User: Which surface of rubrerythrin does this minibinder cover?

Target: MDLGQYSTEDLILTALKAEVGAKEIYSTLATGVKNAYLRGRLEFLASEEEKHERYLDGLYRNEFEGRDPVLPDSTPVPMPEVTIPSEQVPITGILSQAMAAEKAASEFYVVMAERWAKGSEARDMLMYFSKMEMGHYRLLETEMAAAAEFEEFDSVWPLMHAGP

Starting binder: MTLLERKFREAVIFFGGDNPELARRAEEAFERLVKRAEEEAERTGASREELEEIEAKASHEFLKEITDYML

Structure prediction before any mutation:
Amino acid sequence: MDLGQYSTEDLILTALKAEVGAKEIYSTLATGVKNAYLRGRLEFLASEEEKHERYLDGLYRNEFEGRDPVLPDSTPVPMPEVTIPSEQVPITGILSQAMAAEKAASEFYVVMAERWAKGSEARDMLMYFSKMEMGHYRLLETEMAAAAEFEEFDSVWPLMHAGP
Amino acid sequence: MTLLERKFREAVIFFGGDNPELARRAEEAFERLVKRAEEEAERTGASREELEEIEAKASHEFLKEITDYML
Repeated sequence: MDLGQYSTEDLILTALKAEVGAKEIYSTLATGVKNAYLRGRLEFLASEEEKHERYLDGLYRNEFEGRDPVLPDSTPVPMPEVTIPSEQVPITGILSQAMAAEKAASEFYVVMAERWAKGSEARDMLMYFSKMEMGHYRLLETEMAAAAEFEEFDSVWPLMHAGP
Repeated sequence: MTLLERKFREAVIFFGGDNPELARRAEEAFERLVKRAEEEAERTGASREELEEIEAKASHEFLKEITDYML
């Protein structure tokens, strides 16, 4: 991944947009899942992305004299997207997209971190985010393997009937 | 609680890495949260469905504790 043509602002806004999108995806998935463990995992992942978003918002303000970031319509750096179709689909397909996004985010944070000096708090934190995103990837991998084992359960998103 | 114990061990592997202090804190949290979940299930006479909710909550709390350590 070569990010040399992008500004530091582009990198921070890419990360922010991606984290907000990931938070929204995980929150949405959690509302439609009956399995208590998978639901809790998705809720945890949404809270993790929110923590990353808060840090990145502060990083942006620190870099740009306290200005609030304005999220673009799309990530300045192209990143994998996760889509939730309007129709019912196997949840393993959605989780596979999320895994690809987590792995891409992990790789992105390693390269992004190089924009800050060795030993700086920002570099250390972005390297830590990279490790956390790989943890997220592995967490999803485990849940996807469990869903495949229980194909008899008809693991289809959404499982929950909307209403009373 | 075999599934809950497996979930805890996986979480430590995924997020704990080679950090000995995190591993020690994770072990302490693991023991506390497993015991709490078991006591709640026994005290309430939890059904299988209720037990899954108790265990999932413990698993979620464990994840938060081990990932909040680094922030």

Expert: It covers a helical face where the target's Tyr37, Phe44, Tyr128, Met132 and Leu139 lie among charged side chains. The binder meets it with helices 1 and 3 and its tail loop. All structures and outcomes here are computed, not measured.

User: Would leucine in place of Ile13 and serine in place of Thr67 make the binder better?

Expert: Probably not; it looks far worse, with no reliable pose. Binder Ile13, in helix 1, has no steady contact, but Thr67 in helix 3 rests against target Phe44 and Glu48 and hydrogen-bonds to the latter. Serine keeps the hydroxyl, so the missing methyl may matter.

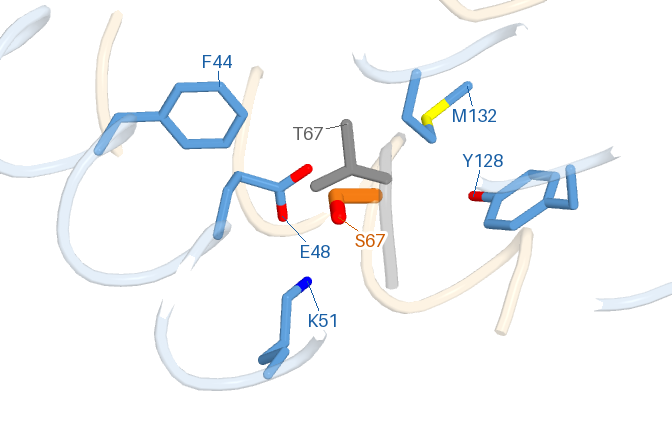
Serine (orange) in place of Thr67 (gray), overlaid on the earlier pose, with target Phe44, Glu48, Lys51, Tyr128 and Met132 (blue). Each close-up shows one of several predicted models, with close polar atoms joined by dashes; only those that persist from model to model count as bonds in the text.

User: Should threonine in place of Glu55, methionine in place of Leu63 and glutamate in place of Lys64 be avoided?

Expert: Together, yes; predicted binding drops sharply. Along binder helix 3, Glu55 hydrogen-bonds to target Tyr37, Leu63 lies against target Arg41 and Phe44, and Lys64 grazes that same phenylalanine. The variant cannot be placed confidently, leaving the cause open.

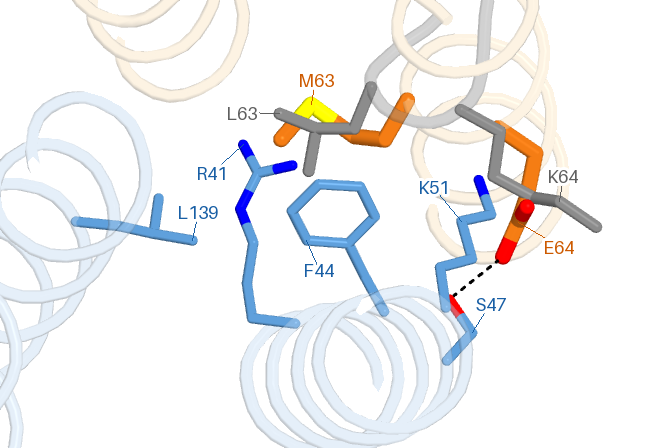
Methionine in place of Leu63 and glutamate in place of Lys64, with target Arg41, Phe44, Ser47 and Lys51.

User: Are glutamine in place of Glu10, leucine in place of Phe15 and threonine in place of Ala56 expected to increase affinity?

Expert: No; a large decrease is expected, and no dependable pose emerges. Binder Phe15, in helix 1, nestles among target Phe44, Met132, Gly135 and His136, a space leucine may underfill. Binder Ala56 meets target Ala36 and Tyr37, which threonine could crowd, while binder Glu10 only brushes target Thr142.

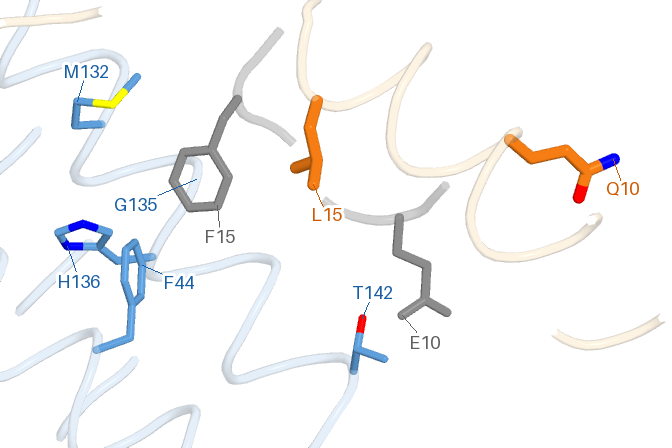
Leucine in place of Phe15 and glutamine in place of Glu10, overlaid on the earlier pose, with target Phe44, Met132, His136 and Thr142.

User: With glutamine in place of Leu4, tyrosine in place of Leu63 and glutamine in place of Met70, how well does it bind?

Expert: Much less well, the predictions suggest, and its position is uncertain. Binder Leu4 skims target Tyr37, and binder Met70 leans on target Tyr128. Glutamine may weaken those nonpolar contacts, and tyrosine may fit poorly against target Arg41 and Phe44.

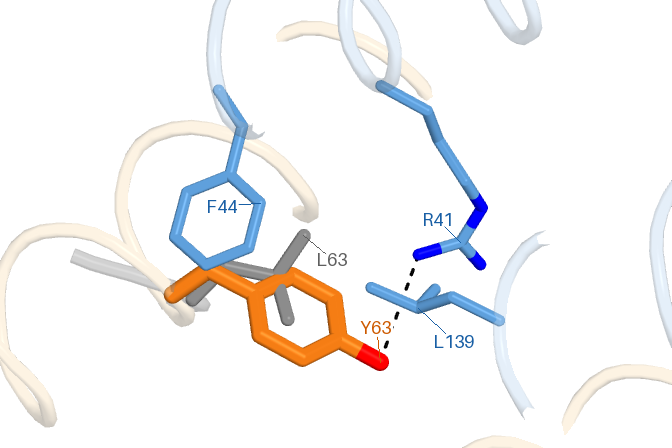
Tyrosine in place of Leu63, with target Arg41, Phe44 and Leu139.

User: Classify tyrosine in place of Phe14 with leucine in place of Phe15: enhancing, neutral or detrimental?

Expert: Strongly detrimental to predicted affinity, with no settled pose. Binder Phe14 lies against target Arg138 and Leu139, where an added hydroxyl might be hard to accommodate. Leucine at binder position 15 now features in two poor rounds, though never alone.

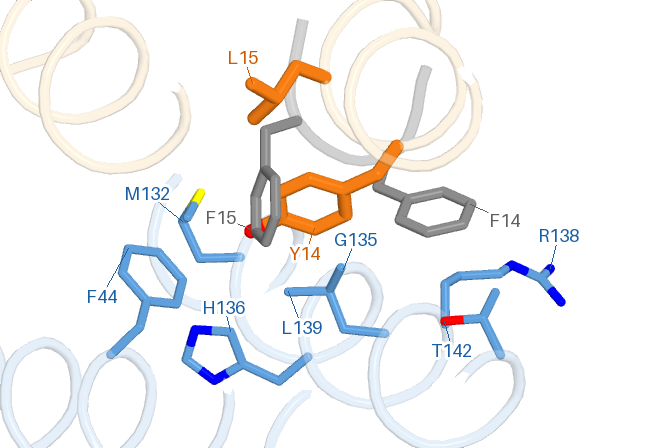
Tyrosine in place of Phe14 and leucine in place of Phe15, with target Phe44, Met132, Arg138 and Leu139.

User: Would valine in place of Glu53 and tyrosine in place of Glu55 improve the binder?

Expert: Probably not; it looks worse. Valine gives up the salt bridge to target Arg39 and just reaches target Ala36. Tyrosine loses the hydrogen bond to target Tyr37 and most of the packing there. Either loss could contribute.

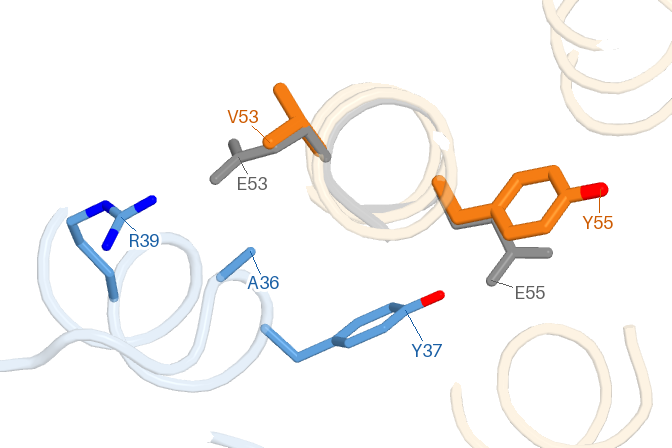
Valine in place of Glu53 and tyrosine in place of Glu55, with target Ala36, Tyr37 and Arg39.

User: Should I avoid glycine in place of Leu4, lysine in place of Glu55 and alanine in place of Leu63?

Expert: As a set, yes; modelled binding falls steeply, without a trustworthy pose. Glycine may loosen binder helix 1, lysine changes a contact with target Tyr37, and alanine offers less surface to target Arg41 and Phe44.

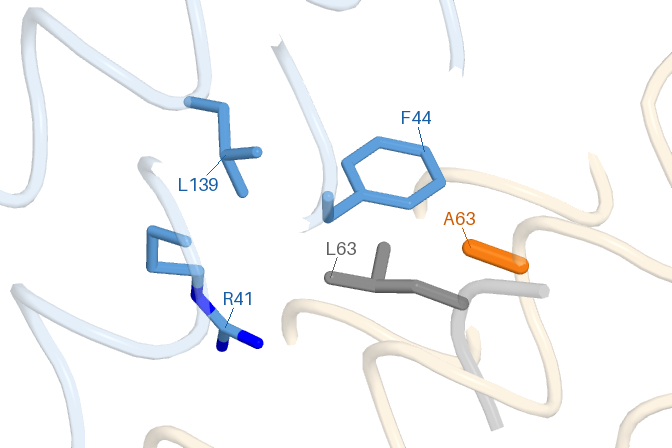
Alanine in place of Leu63, overlaid on the earlier pose, with target Arg41, Phe44 and Leu139.

User: Is affinity expected to rise with aspartate in place of Glu53 and glutamate in place of Asp68?

Expert: No; a large decrease is expected. The original residues form salt bridges with target Arg39 and Lys51, respectively. Both replacements preserve charge, so reach may matter, though there is no reliable pose to confirm it.

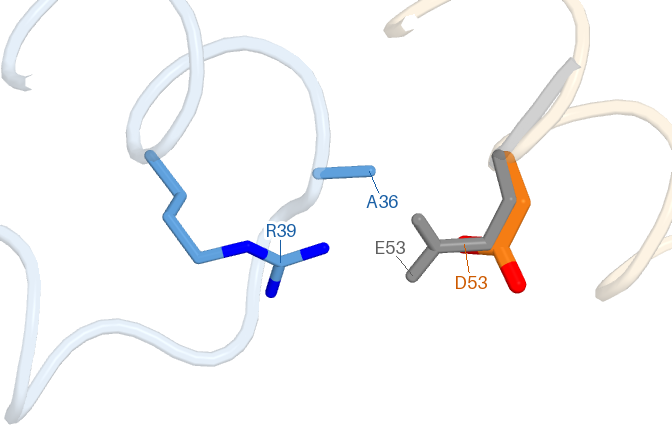
Aspartate in place of Glu53, overlaid on the earlier pose, with target Ala36 and Arg39.

User: How well does it bind with leucine in place of Ile13 and phenylalanine in place of Met70?

Expert: Better than before, by prediction, so this becomes the parent sequence, the one to build on. Phenylalanine meets target Tyr128 as methionine does, and two rings may pack more snugly. Binder Lys7 stops packing against target Arg41. Binder Leu13 makes no steady contact, and its acceptance here points toward serine as the first round's problem.

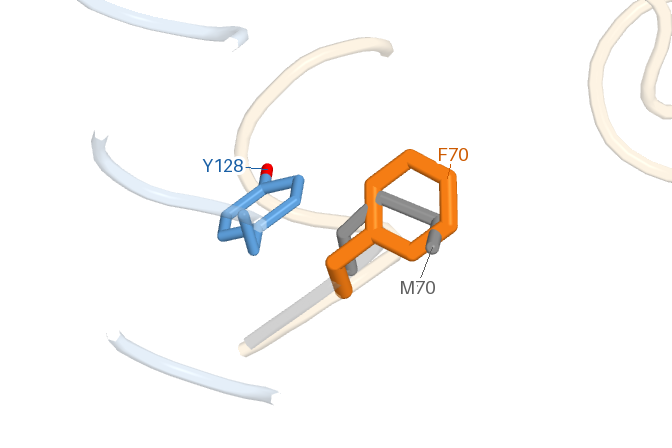
Phenylalanine in place of Met70, with target Tyr128.

User: Is leucine in place of Phe14 with glycine in place of Leu63 enhancing, neutral or detrimental?

Expert: Predicted to be highly detrimental, with no convincing pose. In the parent sequence, Phe14 covers target Arg138, Leu139 and Thr142, while Leu63 meets target Arg41, Phe44 and Leu139. Both replacements remove nonpolar bulk, and glycine may also destabilize helix 3.

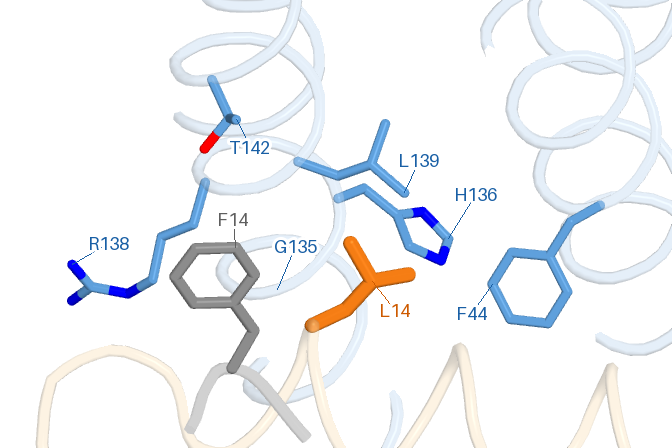
Leucine in place of Phe14, with target Arg138, Leu139 and Thr142.

User: Would alanine in place of Phe30, lysine in place of Glu55 and threonine in place of His60 make the binder better?

Expert: Probably, yes; the prediction improves, and all three join the parent sequence. Binder position 30, in helix 2, has no steady contact either way, and Lys55 only grazes target Tyr37. Threonine touches target Phe44 less than histidine does, while binder Lys64 now settles against that ring. This rearrangement might help, but no single replacement can be credited.

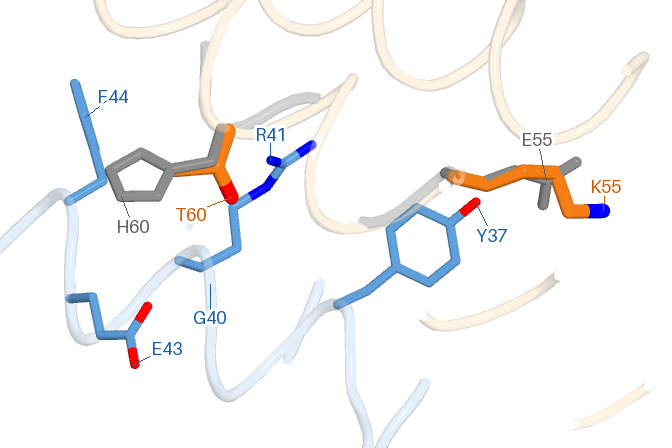
Threonine in place of His60 and lysine in place of Glu55, with target Tyr37, Gly40, Arg41 and Phe44.

User: Should lysine in place of Arg9 and histidine in place of Phe62 be avoided?

Expert: No, they boost predicted binding, and both enter the parent sequence. These positions, in binder helices 1 and 3, make no steady target contact before or after, so contacts don't explain the gain.

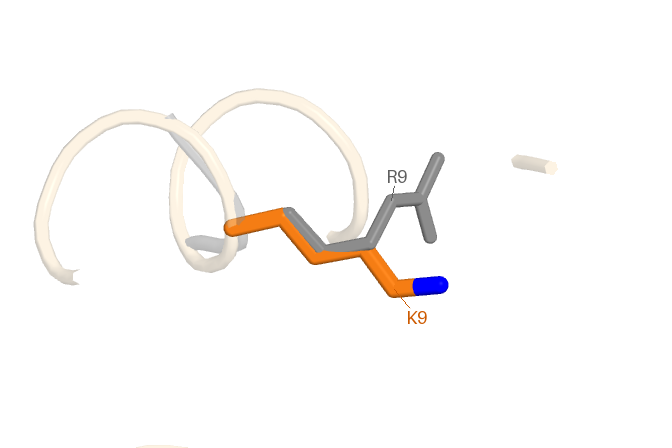
Lysine in place of Arg9, with no target residue close enough to draw.

User: Are alanine in place of Leu63 and glutamine in place of Leu71 expected to increase affinity?

Expert: No; a large decrease is expected. Alanine still meets target Arg41 and Phe44, plus Leu139, but the binder shifts. Its tail residue 71 trades target Lys51 and Met125 for Tyr128 and Met132, its Phe14 leaves target Arg138, and its Leu4 and Phe8 take over from Leu3 at target Tyr37. The two replaced leucines may help hold the original alignment.

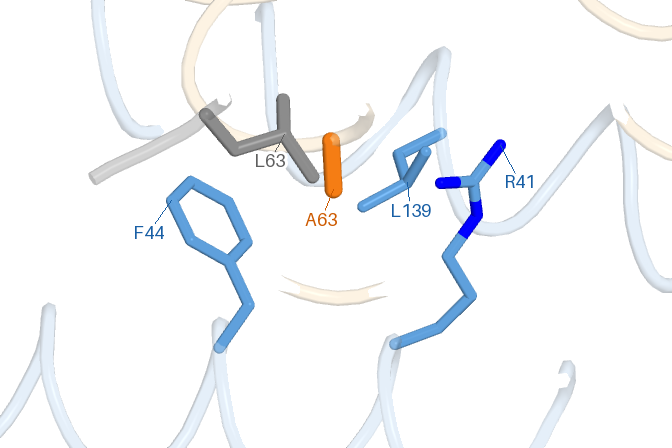
Alanine in place of Leu63, with target Arg41, Phe44 and Leu139.

User: With tyrosine in place of Phe15, methionine in place of Glu53 and tyrosine in place of Phe70, how well does it bind?

Expert: Far less well in the prediction, which finds no secure pose. Methionine cannot form the salt bridge to target Arg39. The tyrosines add hydroxyls that may be unwelcome among target Phe44, Met132 and Leu139, or beside target Tyr128.

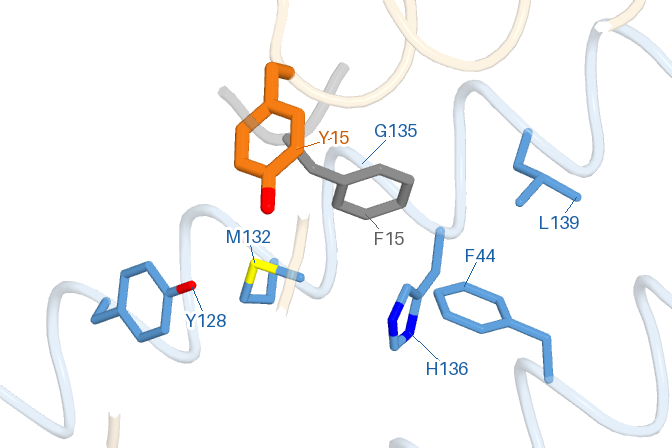
Tyrosine in place of Phe15, with target Phe44, Met132, His136 and Leu139.

User: How would you classify arginine in place of Glu53, lysine in place of Thr60 and arginine in place of Thr67?

Expert: Strongly detrimental to computed affinity, with the pose unresolved. In the parent sequence, Glu53 pairs with target Arg39, Thr60 brushes target Arg41, and Thr67 hydrogen-bonds to target Glu48 and Lys51. Each replacement would put a long positive side chain near a positive target residue, suggesting repulsion or crowding.

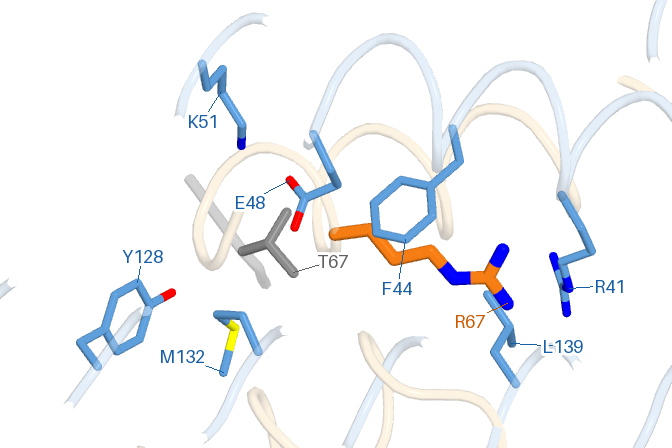
Arginine in place of Thr67, overlaid on the earlier pose, with target Phe44, Glu48, Lys51 and Tyr128.

User: Would tyrosine in place of Leu3 and methionine in place of Lys64 improve the binder?

Expert: Probably not; it looks worse. Binder position 3, in helix 1, still rests on target Tyr37, and position 64 on target Phe44, so the contacts leave the decline unexplained.

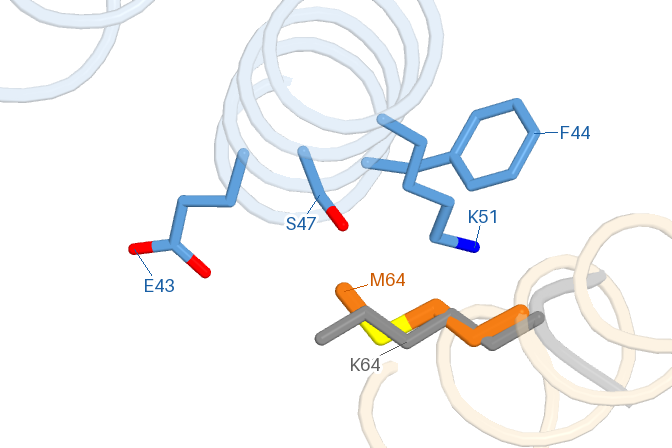
Methionine in place of Lys64, with target Glu43, Phe44, Ser47 and Lys51.

User: Which design is best overall, and what does this target want?

Expert: The best carries Lys9, Leu13, Ala30, Lys55, Thr60, His62 and Phe70. It is predicted to be far better than the start, with a confidently modelled interface.

Its sequence: MTLLERKFKEAVLFFGGDNPELARRAEEAAERLVKRAEEEAERTGASREELEEIKAKASTEHLKEITDYFL

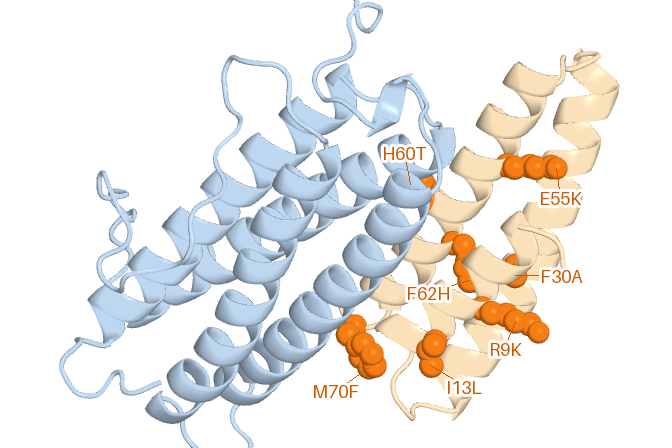
The final complex, with the target pale blue, the binder pale orange and side chains that differ from the start as orange spheres.

The predictions favor a nonpolar center on the binder: Phe15 among target Phe44, Met132 and Leu139, Phe14 against target Arg138 and Leu139, and Leu63 against target Arg41 and Phe44. At one end, binder Leu3, a small Ala56 and Ser59 meet target Tyr37. At the other, an aromatic Phe70 meets target Tyr128, and binder Leu71 covers target Lys51 and Met125.

They also favor keeping the binder's polar partners: Glu53 for target Arg39, Asp68 for target Lys51, and Thr67 for target Glu48 and Lys51. Binder Lys7, never varied, pairs with target Glu143.

Because replacements come in groups, individual effects remain inferences. Still, the predictions argue against resizing the central nonpolar side chains, removing or resizing the salt-bridging acids, and aiming positive charges at target Arg39 and Lys51.